The surface this minibinder covers is mostly helical, with a hydrophobic patch bordered by acidic side chains, a short loop at one end and arginines at the other. It belongs to a DUF4298 domain-containing protein from Weeksellaceae.

Target sequence: MERQNKYRKFQLQQKNIEDLERQSIRFKRVYSEYENMSDDLWKLENSEGEAVPDDFLEAMILQTSYLEDEIKDWLLQYNASQNEMQP

Starting binder, 65 residues: SEEERKELEASRSRYRNFLKKFQTQAAIAEAAGNPGDKKQIAFLKILIALAKKYIKEIEEQLAAL

Folding the sequences together gives this model.
Amino acid sequence: MERQNKYRKFQLQQKNIEDLERQSIRFKRVYSEYENMSDDLWKLENSEGEAVPDDFLEAMILQTSYLEDEIKDWLLQYNASQNEMQP
Amino acid sequence: SEEERKELEASRSRYRNFLKKFQTQAAIAEAAGNPGDKKQIAFLKILIALAKKYIKEIEEQLAAL
């Protein structure tokens, strides 16, 4: 199946993410954890007959959403700084 | 049955993998000591507790076979 992982939200911003990973060890860790959680959620959604309990799934979704919001804040700040530096 | 045992063992392995991942992530974040990681660590601790709970339940079911 070639459906795109719907939990990965930043595919169009990968250059900026790579820049941020080089600038910040913390960002690199946060983004790596986001990718791992998103991939795990995608695998769970695509598992036939092997669901995890609702409370476990909800906790994974909440953690992933938190990481997503933090990454959005990093990207917003980075995009703003690039506009200020552009000659 | 043997099928039940294999299904329980596969489920246990799955939760053990989640547990290992979450414990590693939490340990790295705690070692970093960044106050911005506080909420992430709290979410990870919830996931760790849930994974341990389900592993224990699976182990009880295996012992009953």

The binder lays two helices across this surface, gathering Y15, F18, L47 and L50 around the target's F56. All structures and binding changes described here are computational predictions, not observations. Each variant makes one mutation in the template, the best binder so far.

Problem: What does L50V, a smaller side chain on the binder's second helix, do?

Solution: It ranks worse. Leucine rests against the target's D55 and F56, while valine reaches only F56, and binder F22 also loses target M37. The extra reach appears useful, so leucine stays.

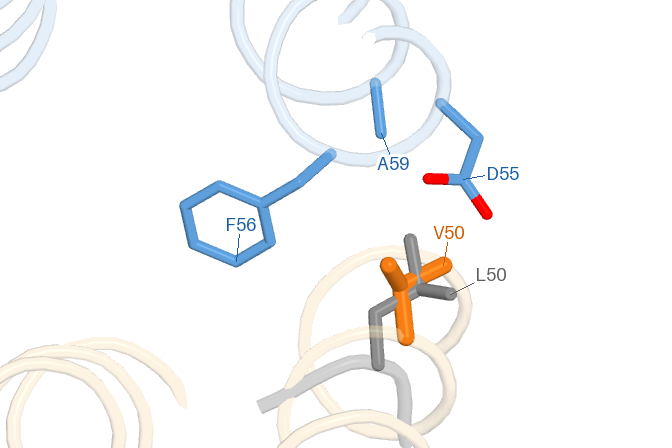
L50V beside target D55, F56 and A59, with the old side chain gray, the new one orange and target residues blue. In every panel, a dashed line is a polar contact in that particular model; the text counts only contacts that most of the models share.

Problem: How does Q40K, a new positive charge on the second helix, fare?

Solution: The predicted effect is positive, and this variant becomes the template. Glutamine hydrogen-bonds to target E33 and leans on Y66, whereas lysine forms a salt bridge with E33. That pairing may outweigh the costs: lysine sits near the target's positive R29, and binder D37 loses its bridge to that arginine.

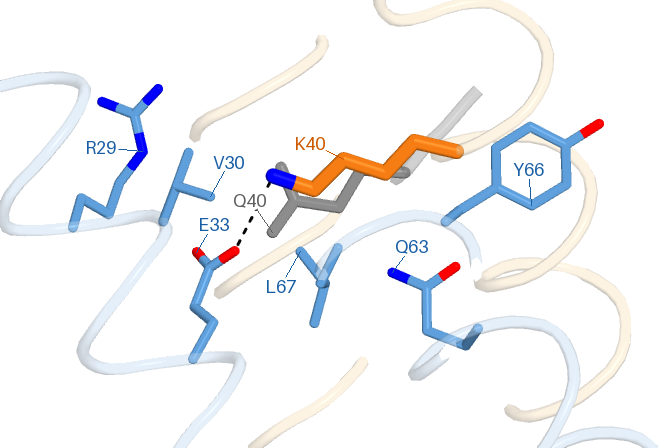
Q40K among target R29, E33 and Y66.

Problem: What happens when R14Q removes a charge from the first helix?

Solution: The variant ranks better and is carried forward. Both side chains lie against E50 in the target's loop and hydrogen-bond to its backbone. With glutamine, binder A10 and S11 also meet E50, which suggests a snugger fit of helix to loop.

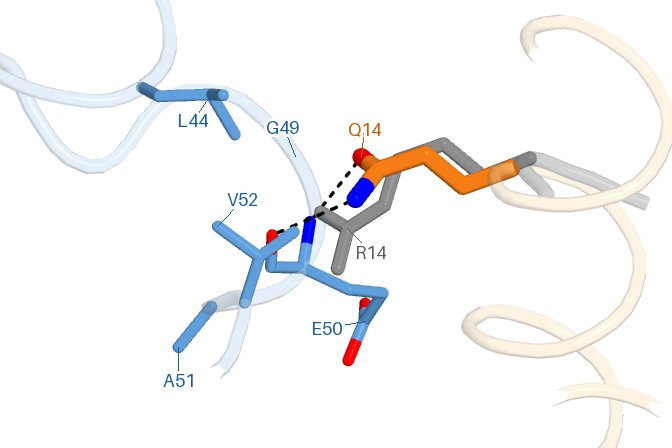
R14Q beside target G49, E50, A51 and V52.

Problem: Does exchanging one positive residue for another, K21R, matter on the first helix?

Solution: The ranking is about the same. Arginine retains the salt bridge to target D40 but drops lysine's hydrogen bond to N36, so the charge may be the more important feature. The template keeps lysine.

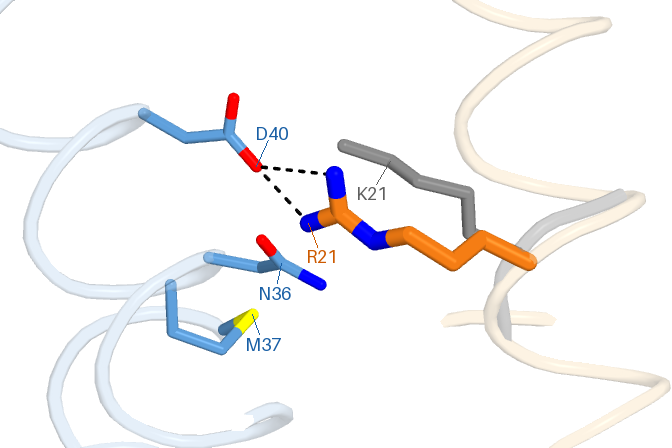
K21R with target N36, M37 and D40.

Problem: What comes of K39Y, an aromatic ring early in the second helix?

Solution: The predicted effect is neutral, and K39 remains. Either side chain lies against target Y66, and the ring seems to offer no more than lysine's long carbon chain.

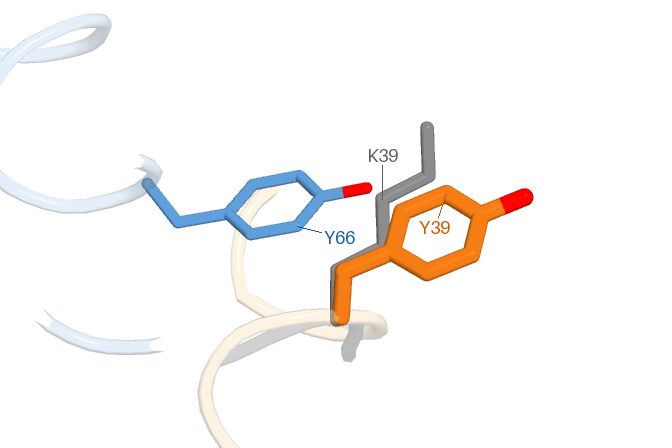
K39Y next to target Y66.

Problem: Nearby, how does the binder respond to losing an acid in D37L?

Solution: It ranks about level with the template, which is kept. Aspartate pairs with target R26 but also sits near the negative E70, while leucine only grazes Y66 and E70. Losing an attraction and a repulsion together may cancel out.

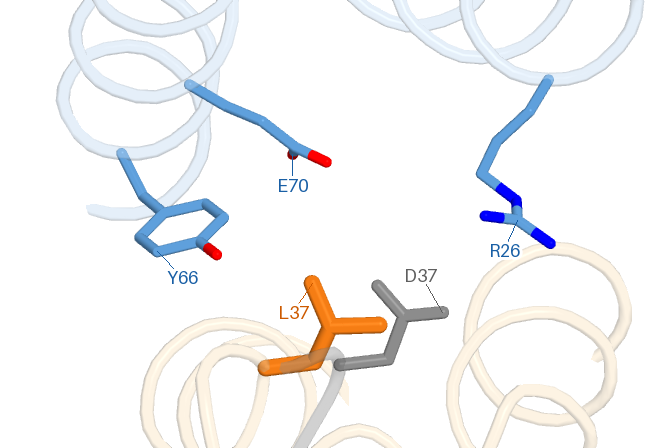
D37L with target R26, Y66 and E70.

Problem: What about E7L, near the start of the first helix?

Solution: There is no appreciable predicted effect, so E7 stays. Both residues merely brush target E50, as expected for a position at the fringe of the interface.

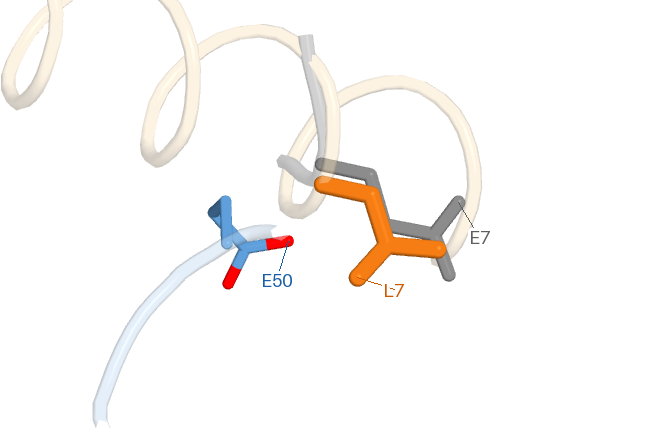
E7L near target E50.

Problem: How does Q25K, a lysine farther along the first helix, compare?

Solution: Its predicted effect is negative, and the mutation is dropped. Like glutamine, lysine sits against target E33, but it forms no salt bridge. Placing opposite charges side by side does not guarantee that they pair.

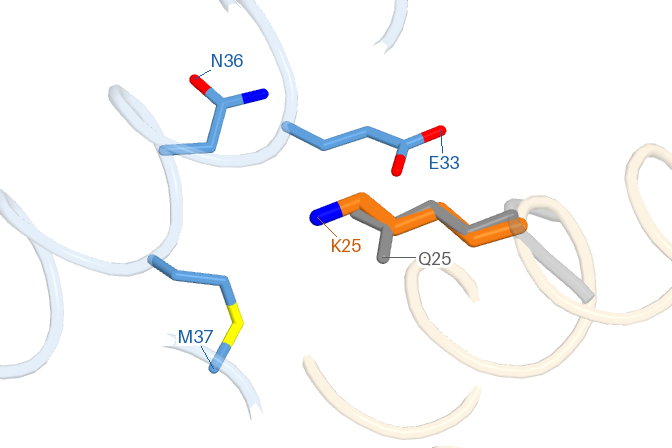
Q25K with target E33, N36 and M37.

Problem: What follows when Y54F removes a hydroxyl late in the second helix?

Solution: This variant ranks worse. Phenylalanine still touches target P53 and picks up F56, but loses tyrosine's packing and hydrogen bond with D55. That polar link probably matters, and tyrosine is retained.

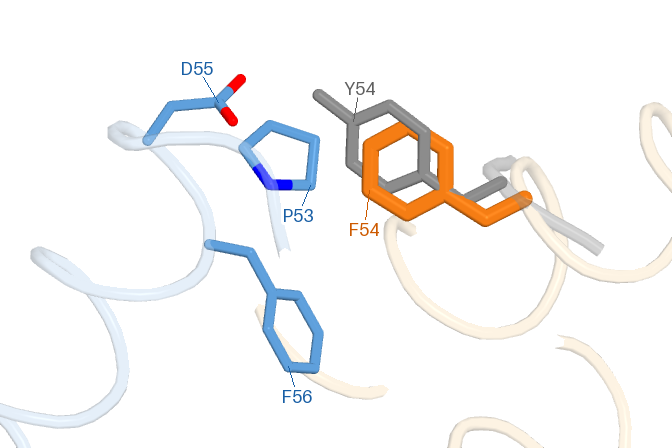
Y54F beside target P53, D55 and F56.

Problem: Does A10K, on the first helix, change the ranking?

Solution: Hardly, and the template stands. Alanine already touches target E50, and lysine does the same without forming a salt bridge.

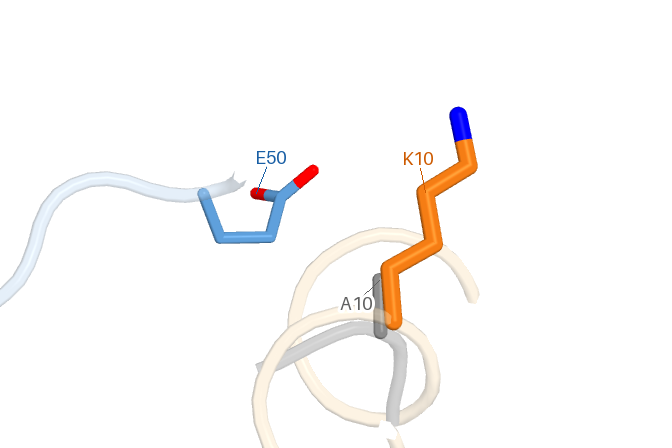
A10K next to target E50.

Problem: And a hydrophobic residue at the same spot, A10M?

Solution: The predicted effect is again neutral. Methionine also meets only target E50, so added length seems to find nothing new here. Alanine stays.

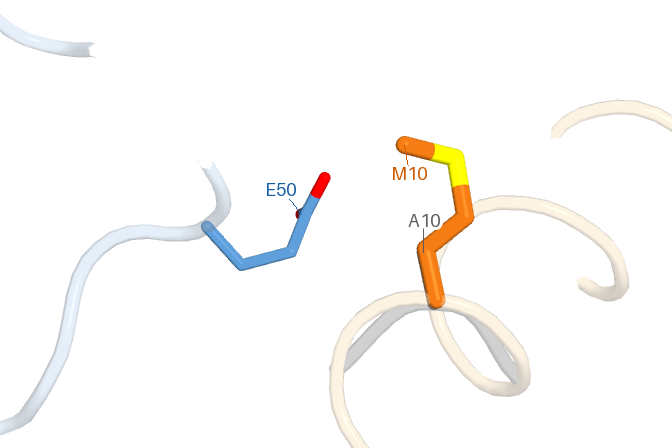
A10M next to target E50.

Problem: What does A51F, a much larger side chain on the second helix, do?

Solution: It ranks far worse and is discarded. Alanine lightly touches target F56, but with phenylalanine the binder can no longer be placed reliably on the target. The ring may crowd the hydrophobic center, though there is no trustworthy structure to confirm it.

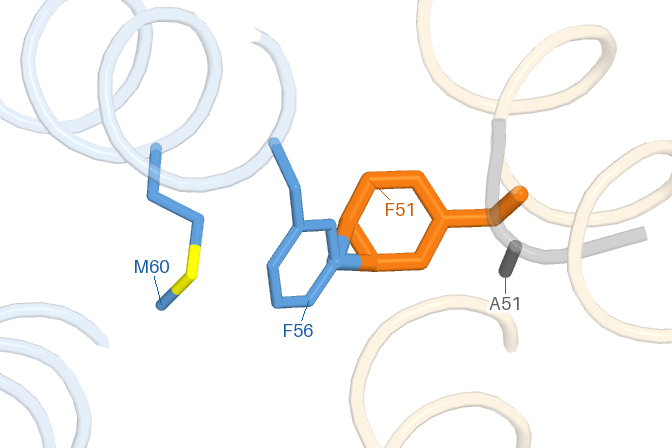
A51F with target F56 and M60.

Problem: How does making the second helix more polar with L44Q turn out?

Solution: The ranking barely moves, so leucine is kept. Contact with target Q63 gives way to a hydrogen bond with E33, and binder K40 gains packing against that glutamate too. It looks like an even trade.

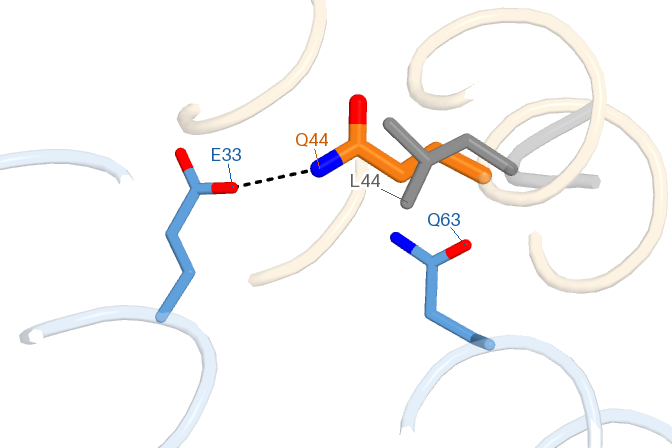
L44Q with target E33 and Q63.

Problem: Back at binder position 25, what is the effect of Q25L?

Solution: The predicted effect is strongly negative, and Q25 stays. Leucine lies against target E33 just as glutamine does, so the contacts do not explain the drop. Since lysine also ranks worse, this spot may prefer a polar but uncharged side chain.

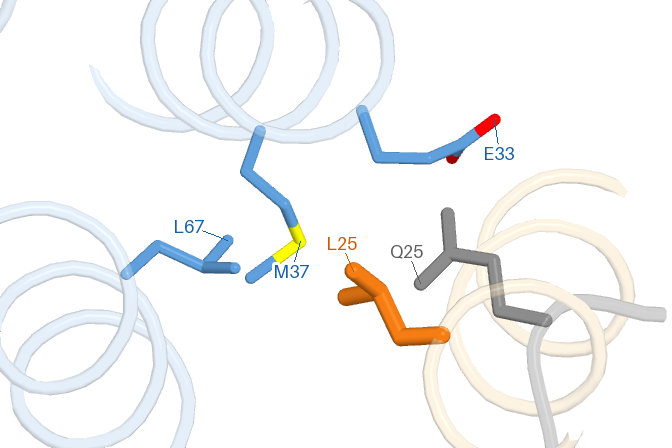
Q25L among target E33, M37 and L67.

Problem: What if Q14V puts a short, branched residue on the first helix?

Solution: The variant ranks worse, leaving glutamine in place. Valine still touches target E50, but its side chain cannot hydrogen-bond to the backbone, and binder A10 and S11 lose their contacts there. Of the residues tried, only glutamine combines that bond with the neighboring packing, which may explain its lead.

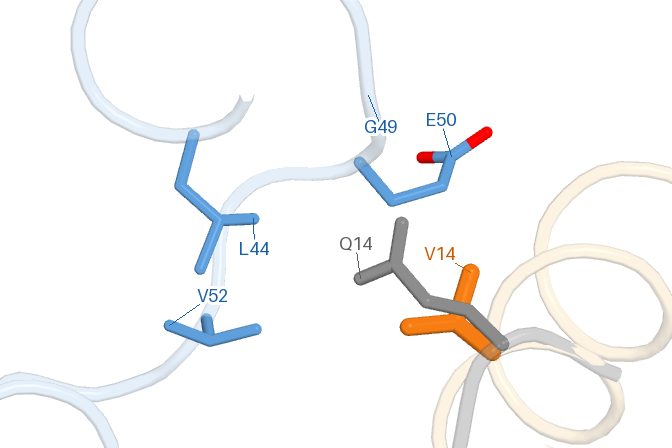
Q14V beside target L44, G49, E50 and V52.

Problem: How does Y54M, a flexible chain in place of the binder's ring, fare?

Solution: The predicted effect is negative. Methionine holds on to target P53 but loses D55. Both replacements for this tyrosine give up the hydrogen bond and both rank worse, strengthening the case for the hydroxyl, which the template keeps.

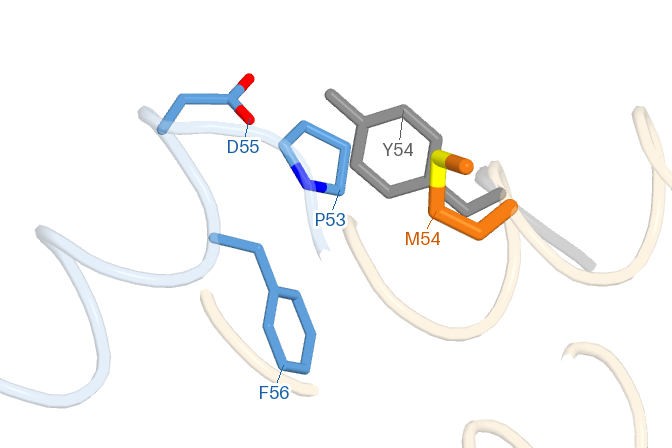
Y54M with target P53, D55 and F56.

Problem: What happens when F43V trims a ring from the second helix?

Solution: It ranks better and becomes the new template. Phenylalanine rests on target Q63 and Y66, while valine touches A59 and L62 as well, perhaps because less bulk lets the helices nest more closely. Binder K40 switches its salt bridge from target E33 to E70, and binder D37 regains target R29. The benefit may come from this wider adjustment, even though binder L47 loses target Q63 and the lysine now nears the target's R26.

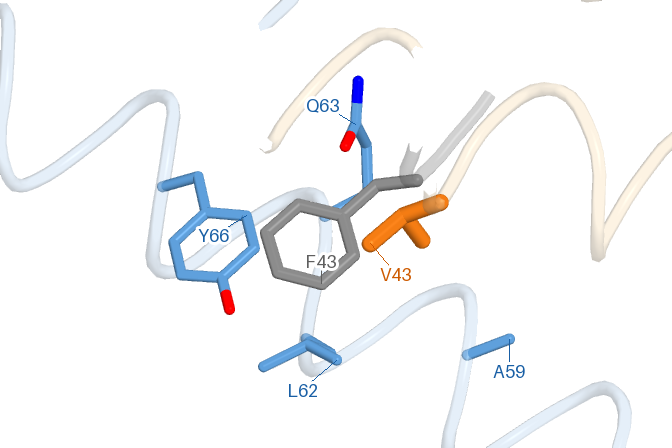
F43V among target A59, L62, Q63 and Y66.

Problem: In this new setting, what does removing the binder's charge with K40L do?

Solution: The predicted effect is neutral, so lysine remains. Leucine gives up the salt bridge to target E70 but escapes the like charge of R26. It keeps contact with target Y66 and L67 and adds packing and a backbone hydrogen bond with Q63, apparently balancing the loss.

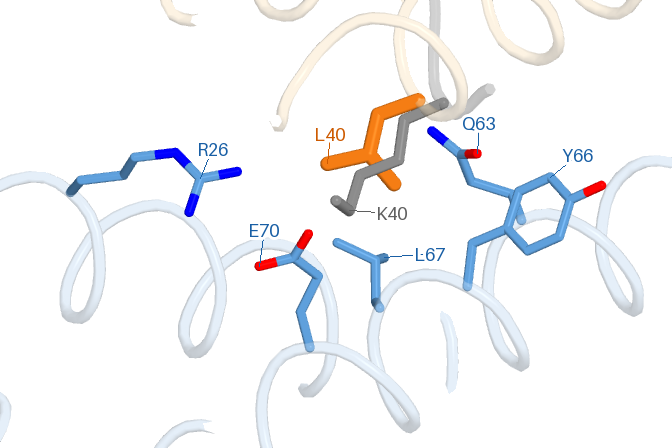
K40L with target R26, Q63, Y66, L67 and E70.

The best design overall carries R14Q, Q40K and F43V, and ranks far better than the start, with a confidently predicted interface.

Final sequence: SEEERKELEASRSQYRNFLKKFQTQAAIAEAAGNPGDKKKIAVLKILIALAKKYIKEIEEQLAAL

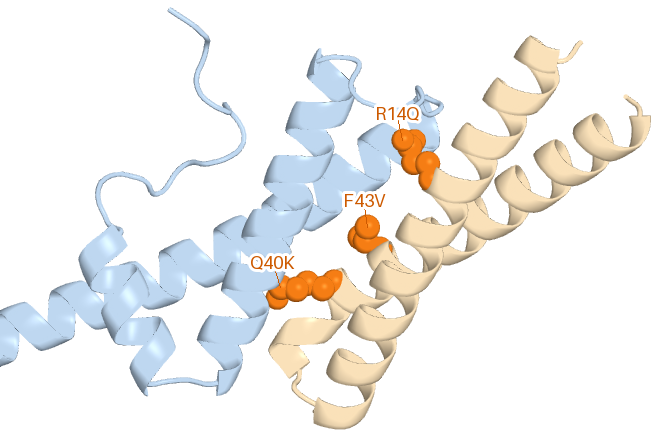
The final complex, with the target pale blue, the binder pale orange and the side chains changed by R14Q, Q40K and F43V as orange spheres.

Against this target, the predictions favor a hydrophobic center with well-placed polar groups around it. Binder Y15, F18, L47 and L50 surround target F56, and binder F22 covers target M37. Of these, only position 50 is varied, and it prefers leucine to valine. At binder position 43, compact valine suits the target helix better than phenylalanine.

Around that center, the favored binder residues are Q14 for the backbone of target E50, Q25 beside target E33, and Y54 for its hydrogen bond to target D55. Either lysine or arginine at position 21 pairs with target D40. At position 40, lysine outranks glutamine, and leucine does about as well as lysine once V43 is present. Binder positions 7, 10, 37, 39 and 44 tolerate the mutations tried.

The changes to avoid, by these predictions, are above all a bulky ring at position 51 and leucine at 25, followed by lysine at 25, a shorter side chain at 50, and the loss of the hydrogen-bonding groups at 14 and 54.